A largely nonpolar surface on a set of β-strands poses a problem of fit: a partner must cover its side chains closely enough to exclude water, without stranding the polar groups around them. The target here, a cupin type-2 domain-containing protein from a Spirochaetota bacterium, offers such a site to a 118-residue nanobody. Every structure below is a model, and every effect on binding is a prediction drawn from those models.

Target sequence: MDEHQEGKNVSINADETDEILKRVYSRFREWDFTPPDTEALVFDFGLSDFETTGEVEFWIANEVDAGYCGKFLFVFDGQSCPLHHHRDKLETFFLLFGRVKMVYDGVERMMNPGDTLKVESGLDHGFTGVGPALLLEVSQPSIIRDNYFKNRNIPFGGNYRSE

Starting nanobody: QVQLVESGGGLVQAGGSLRLSCAASGSTVIIFLMGWYRQAPGKQRDFLAVIIFFGGPEYADSVKGRFTISRDNAKNTAYLQMNSLKVEDTAVYYCAAIVFSSEPKLYWGQGTQVTVSS

Predicted starting complex, target first:
């Protein structure tokens, strides 16, 4: 049920991620940013078009019993975290580096460093890097089945039915 | 529950310096990041600087080279050193913080007035 643990099962395989992570860590060095000492998770959301729809996640904690979660979300220029909502989880994004075009509850706005967005349960959101960008997500615990993607081709989440 | 208390504001002449402090208190909290914002009358709140638990600081372009953020983790306190102050820096300065909690929000202080006179 823990999204951090289950995410390892739906992330891109290690052999395919070395070049991607090299690019990510190169950008982190330019930003003088040190990510958490946790395994990076590279997602293409099962769509096999990573550069268009994808992100790289660095998890800080997902404490289901204590009731909190923190993670970093990295996107490249033009790369999108796809539109989705949560039924249970409340979350707040904080933009740390770069810029994103955020869509929230049907409204598009640019987020710059220092900007925040509180996302209410049930409201659709997604974002696209305008240049490479890094967001912090702080939230209630993350559960993979609490992700309800608009794109029904994504093969996981709360509205996915396995055969 | 987190409370943020700013201090160190006041009146200063242009070209002068001030150091702001923001102390975080409350139940057992783990402060993930602390930052500074400001708001002049009739204007939107502006981001100035942020410092995270295990990273370096990030600054708005408007204050790079003049402002320095730092933190003392043992005291749960962030500092904003403001040098070469200009009349345009006159504003209420707000501390903000993100903590690991079941209320995933940005916490705000009450603000401290900084007035820069020519």
């Amino acid at each position: 049920m823990d999204e951090h643990q289950e995410g390892k099962n739906v992330s891109i395989n290690a052999d395919e991620t070395d070049e991607i992570l090299k690019r990510v860590y190169s950008r982190f060095r330019e930003w003088d940013f040190t990510p958490p000492d946790t395994e990076a998770l590279v997602f293409d959301f099962g769509l096999s078009d990573f550069e268009t729809t994808g992100e790289v996640e660095f998890w800080i904690a997902n404490e289901v019993d204590a009731g909190y979660c923190g993670k970093f979300l990295f996107v490249f220029d033009g790369q999108s975290c796809p539109l989705h909502h949560h039924r249970d989880k409340l979350e707040t994004f904080f933009l740390l580096f770069g810029r994103v075009k955020m869509v929230y509850d049907g409204v598009e706005r640019m987020m710059n460093p220092g900007d925040t967005l509180k996302v209410e349960s049930g409201l659709d959101h997604g974002f696209t890097g305008v240049g490479p960008a890094l967001l912090l997500e702080v939230s209630q615990p993350s559960i993979i089945r609490d992700n309800y993607f608009k794109n029904r081709n994504i093969p996981f989440g709360g509205n996915y039915r396995s055969e | 529950q987190v409370q943020l208390v700013e201090s160190g504001g006041g009146l200063v002449q242009a070209g002068g310096s001030l150091r702001l402090s923001c102390a975080a208190s409350g139940s057992t909290v783990i402060i993930f990041l602390m930052g500074w914002y400001r708001q002049a009358p009739g204007k939107q709140r502006d981001f100035l600087a942020v410092i995270i638990f295990f990273g370096g600081p990030e600054y708005a372009d408007s204050v790079k080279g003049r402002f320095t953020i730092s933190r003392d983790n043992a005291k749960n306190t962030a500092y904003l050193q403001m040098n070469s102050l200009k009349v345009e820096d006159t504003a209420v300065y707000y501390c903000a913080a993100i903590v690991f909690s079941s209320e995933p929000k940005l916490y705000w202080g009450q603000g401290t007035q900084v007035t820069v006179s020519s």

Numbering runs sequentially along each chain, not by an antibody scheme. At the outset, the binder's Phe32, Leu33, Val50, Ile98 and Phe100 cover a patch that includes the target's Ile60, Tyr68, Phe72, Phe94, Leu136 and Val138. The binder's Pro104 lies near target Val138 and Ser139, while its framework meets target Pro113 and Gly114. All mutations are in the binder, and each design is made from and compared with the reference, the best so far.

With G56A and F100P, the predicted association seems to deteriorate. Ala56 in CDR2 gains packing and a backbone hydrogen bond with target Asp32. In CDR3, however, Phe100 spans target Ile60, Tyr68 and Gly70, whereas proline reaches only Tyr68, and binder Phe32 loses target Phe72 and Leu136. The lost aromatic coverage probably outweighs the new bond.

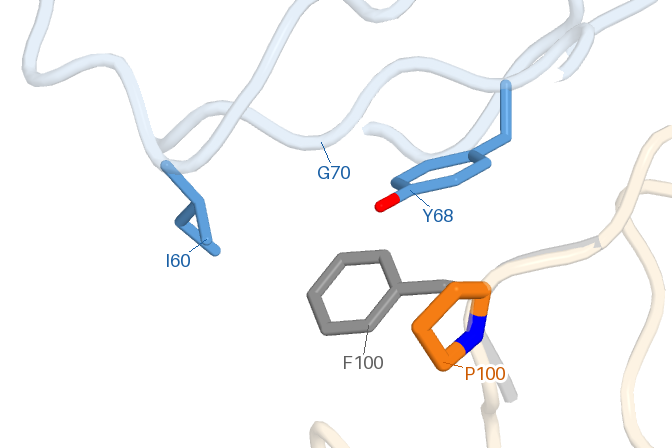
F100P beside target Ile60, Tyr68 and Gly70, with the old side chain gray, the new one orange and target residues blue. Only one of the repeated predictions is pictured each time, with dashes for its possible hydrogen bonds; some don't hold up in repeat predictions, and the text doesn't count them.

When S101W and P104H are applied, modelled binding should weaken greatly. No reliable pose emerges. Ser101 only grazes the target, but Pro104, also in CDR3, fits against target Leu90, Glu91, Val138 and Ser139 and hydrogen-bonds to Thr92 through its backbone. Either bulky replacement might disrupt this arrangement.

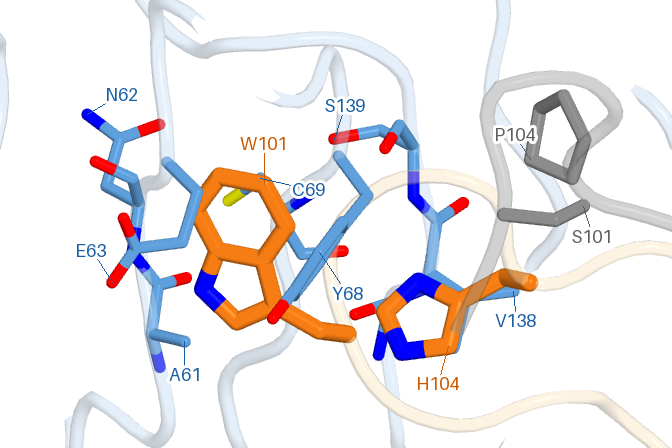
P104H and S101W, overlaid on the reference pose, near target Tyr68, Val138 and Ser139.

The L33D, F100G design is predicted to be a far worse binder than the reference. The model cannot place it with confidence. Leu33 in CDR1 normally rests on target Phe94, where a carboxylate would be costly to desolvate, and glycine removes the ring covering target Ile60, Tyr68 and Gly70. Both could contribute.

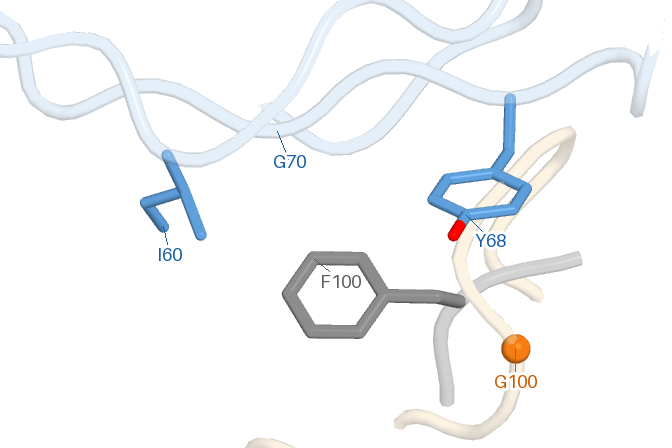
F100G, overlaid on the reference pose, with target Ile60, Tyr68 and Gly70.

Together, F32L, I98P and S102R seem to diminish predicted affinity sharply. The pose becomes uncertain. In the reference, Phe32 in CDR1 covers target Ile60, Phe72 and Leu136, Ile98 in CDR3 meets Phe94, Leu136 and Val138, and the Ser102 backbone bonds to Gln140. Shrinking the nonpolar side chains may leave gaps, and proline may distort the loop.

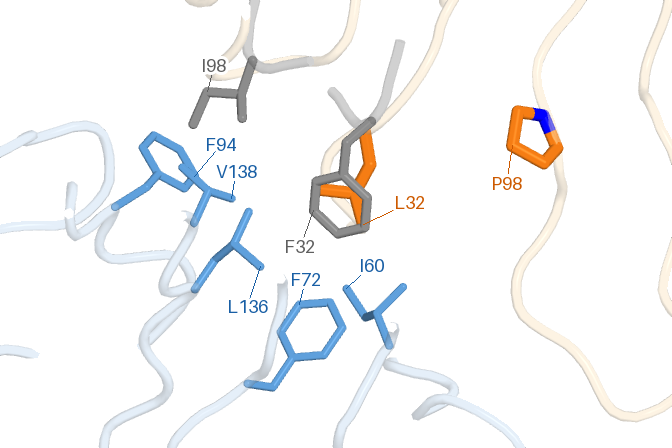
F32L and I98P among target Ile60, Phe72, Phe94, Leu136 and Val138.

Were the binder to take on E58D, P104A and L106R, the expected result would be a large loss of binding. No dependable complex is found. The mutations shorten Glu58, which leans on target Phe97, remove the Pro104 ring, and put a charge where Leu106 meets target Thr116. Their separate costs are unknown.

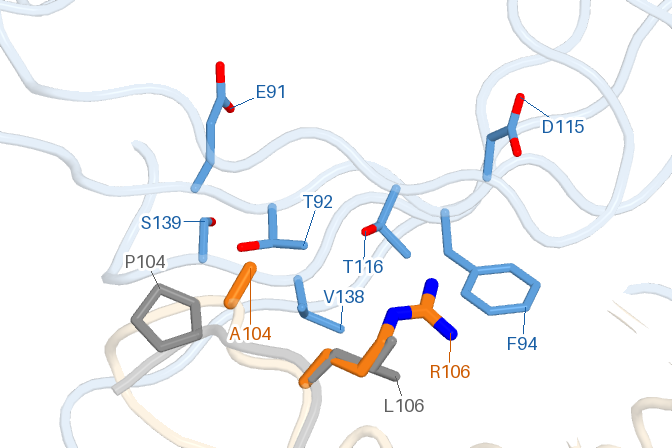
P104A and L106R, overlaid on the reference pose, near target Thr92, Thr116 and Val138.

The L33F, P104G, K105L design, set against the reference, is a much weaker binder in the prediction. Its placement is unresolved. Lys105 hardly reaches target Thr92, so it has little contact to lose. Likelier causes are a larger residue at 33 crowding target Phe94, or glycine giving up the packing and rigidity of Pro104.

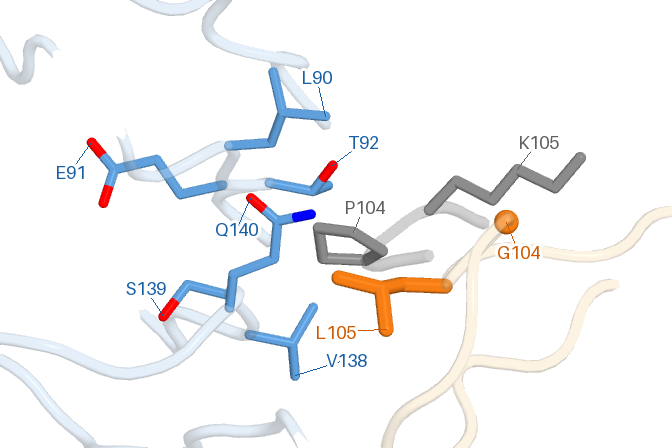
P104G and K105L, overlaid on the reference pose, with target Leu90, Thr92 and Val138.

With V50I, F54L and L106S, the computed association seems to deteriorate severely. No convincing pose remains. In CDR2, Val50 touches target Phe94 and Phe54 lies against Pro36 and Phe72, while Leu106 in CDR3 covers target Thr116. Although the CDR2 mutations stay hydrophobic, their altered shapes may fit poorly, and serine offers less surface than leucine.

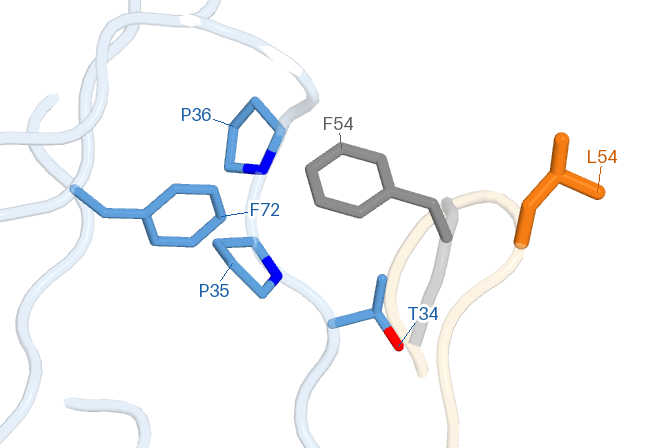
F54L, overlaid on the reference pose, near target Pro36 and Phe72.

When T28N and S101H are applied, modelled binding should strengthen. Position 28 in CDR1 makes no lasting contact before or after, and His101 gives up serine's faint touch on target Gly67, Tyr68 and Ser139. The pose shifts: binder Phe32 trades target Ile60, Phe72 and Leu136 for Tyr68 and Val138, and binder Ile30 also reaches Tyr68. The benefit appears indirect, and this design becomes the reference.

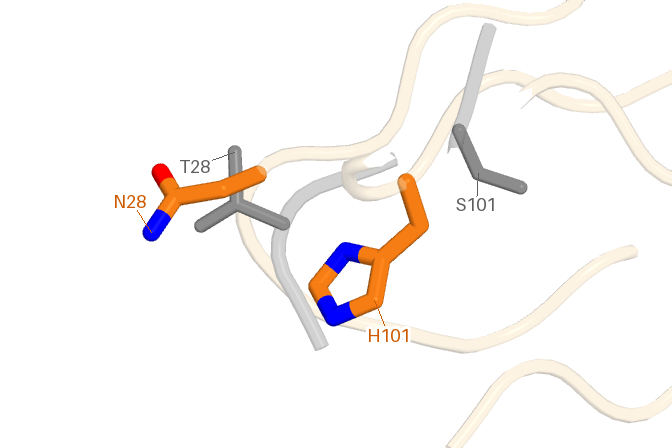
S101H and T28N, with the old binder overlaid on the new pose and no target residue close enough to draw.

The V29L, E58T design is predicted to be a better binder than this reference. Position 29 stays clear of the target. Thr58, shorter than glutamate and uncharged, keeps target Phe97 but releases Leu96. Binder Leu33 gains target Leu136, while the Ser102 bond to target Gln140 lapses. Removing a charge beside nonpolar residues may help, though the contacts do not settle it. Both mutations are carried forward.

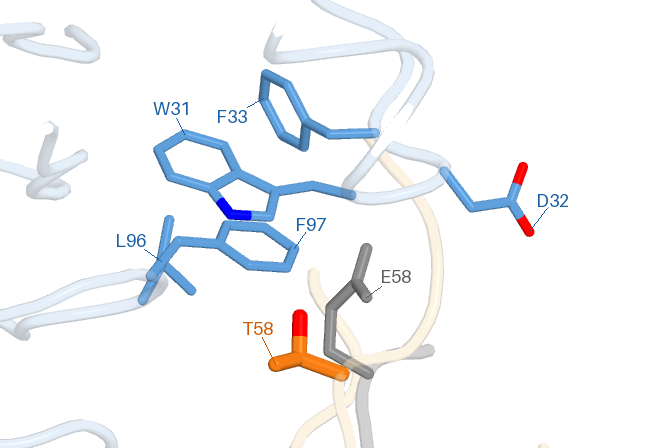
E58T near target Asp32, Leu96 and Phe97.

I98S with S102R seems to diminish predicted affinity drastically. The model finds no trustworthy pose. Serine would put a small polar group where Ile98 covers target Phe94 and Val138, a plausible cause. Yet arginine again replaces Ser102, which now only brushes target Gln140, and its role cannot be excluded.

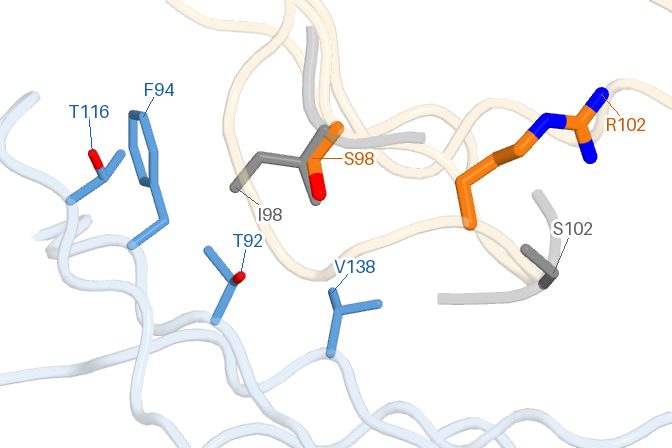
I98S and S102R, overlaid on the reference pose, with target Thr92, Phe94 and Val138.

Were the binder to take on I30P, F53L and L106E, the expected result would be essentially no change in binding. Pro30 keeps isoleucine's contact with target Tyr68, and position 53 stays off the interface. Glu106 still lies against target Thr116 and adds a hydrogen bond, whose value may be offset by desolvation. The reference stands.

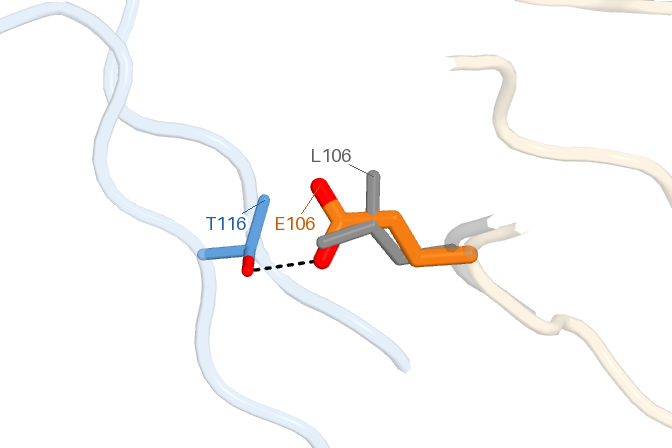
L106E beside target Thr116.

The I30P, F53L, H101S design, set against the reference, is a stronger binder in the prediction. Neither Pro30 nor Leu53 holds a steady contact, and the restored Ser101 skims target Gly67, Tyr68 and Ser139. The pose shifts again: binder Phe32 leaves target Tyr68, Gly70 and Val138 for Phe72 and Leu136, and binder Phe100 gains Ile60. Better seating of these rings may explain the gain. Because both directions of the serine and histidine exchange accompany improvements, neither residue is clearly superior. This design becomes the reference.

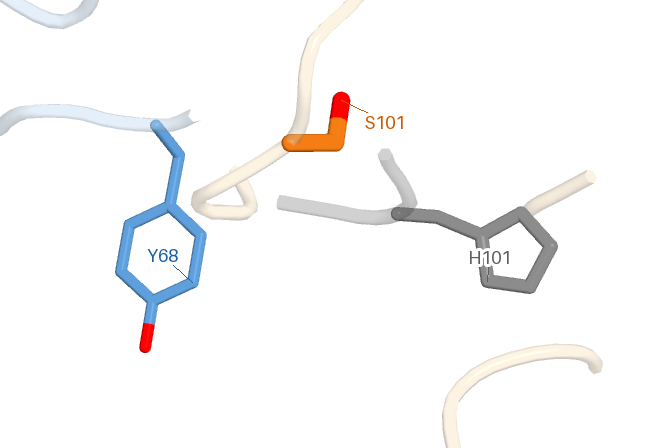
H101S near target Tyr68, with the old binder overlaid on the new pose.

With F100D and P104L, the predicted association seems to deteriorate markedly. The binder has no well-defined placement. Aspartate would bring charge to the surface that Phe100 covers, target Ile60, Tyr68, Gly70 and Val138, while leucine lacks the backbone constraint of Pro104.

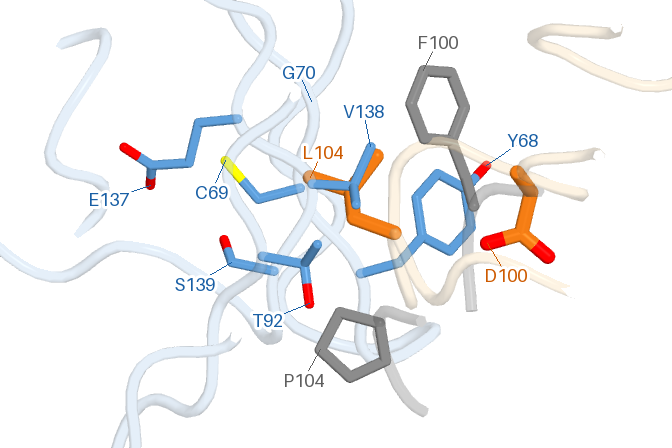
P104L and F100D, overlaid on the reference pose, near target Tyr68, Gly70 and Val138.

When F32Y, I52L and P104I are applied, modelled binding should weaken greatly. Tyr32 keeps phenylalanine's partners, and Leu52 sits more firmly on target Phe33, Phe72 and Leu96. Ile104 reaches target Gln140 but loses Leu90 and the backbone bond to Thr92, and the Ser102 bond to Gln140 disappears too. This suggests that proline shapes the loop for hydrogen bonding, although burying tyrosine's hydroxyl could also be costly.

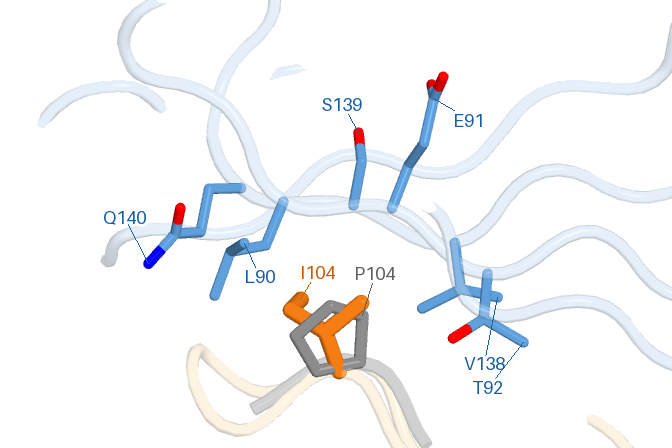
P104I among target Leu90, Thr92, Val138 and Gln140.

The I98L, S101D design is predicted to be a worse binder than the reference. Leu98 keeps target Val138 but exchanges Phe94 for Leu136, while binder Phe32 loses target Phe72 and Leu136. Asp101 remains peripheral. A new salt bridge from binder Glu103 to target Lys118 evidently fails to compensate, perhaps because the altered branching at 98 disturbs neighboring packing.

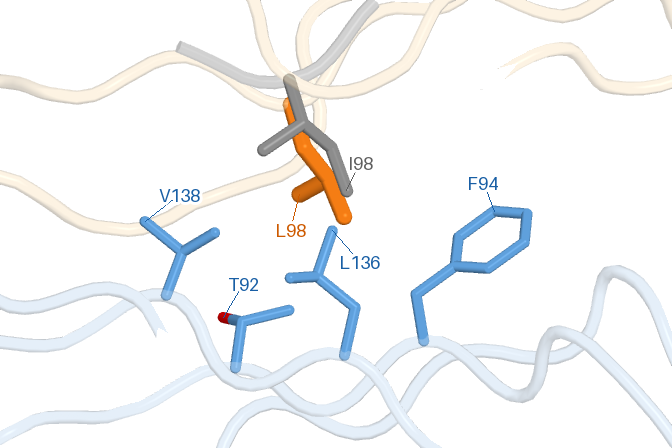
I98L with target Phe94, Leu136 and Val138.

The best design overall carries T28N, V29L, I30P, F53L and E58T, with Ser101 as at the start. It is predicted to bind far better than the starting nanobody, with a confidently modelled interface. Of these mutated residues only Thr58 steadily touches the target, so much of the gain may be indirect.

Final sequence: QVQLVESGGGLVQAGGSLRLSCAASGSNLPIFLMGWYRQAPGKQRDFLAVIILFGGPTYADSVKGRFTISRDNAKNTAYLQMNSLKVEDTAVYYCAAIVFSSEPKLYWGQGTQVTVSS

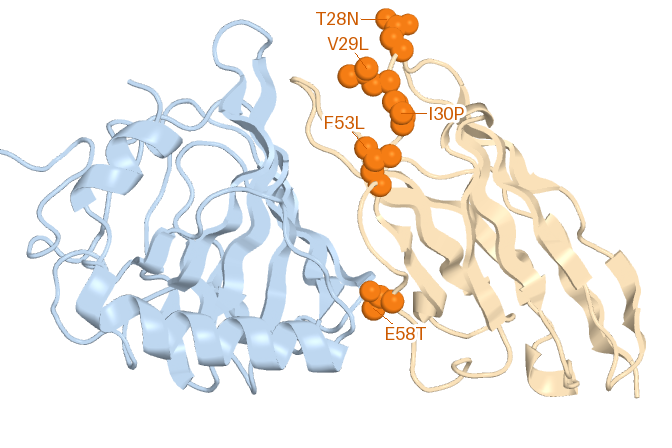
The whole final complex, with the target pale blue, the binder pale orange and side chains that differ from the start as orange spheres.

The predictions favor a binder with phenylalanine at 32 and 100, covering target Ile60, Tyr68, Gly70, Phe72 and Leu136, and with Leu33, Val50 and Ile98 as aliphatic partners for target Phe94. They favor Pro104, whose every replacement accompanies a large predicted loss, and the backbone bonds from binder residues 102 and 104 to target Gln140 and Thr92. Framework Tyr37 and Phe47 hold the edge at target Pro113 and Gly114, and a small neutral residue at 58 suits target Phe97. Since mutations always come in groups, these assignments are inferences. What the models discourage is charge or lost bulk in the nonpolar center, reshaping of its side chains, and trading that fit for a polar contact at the rim.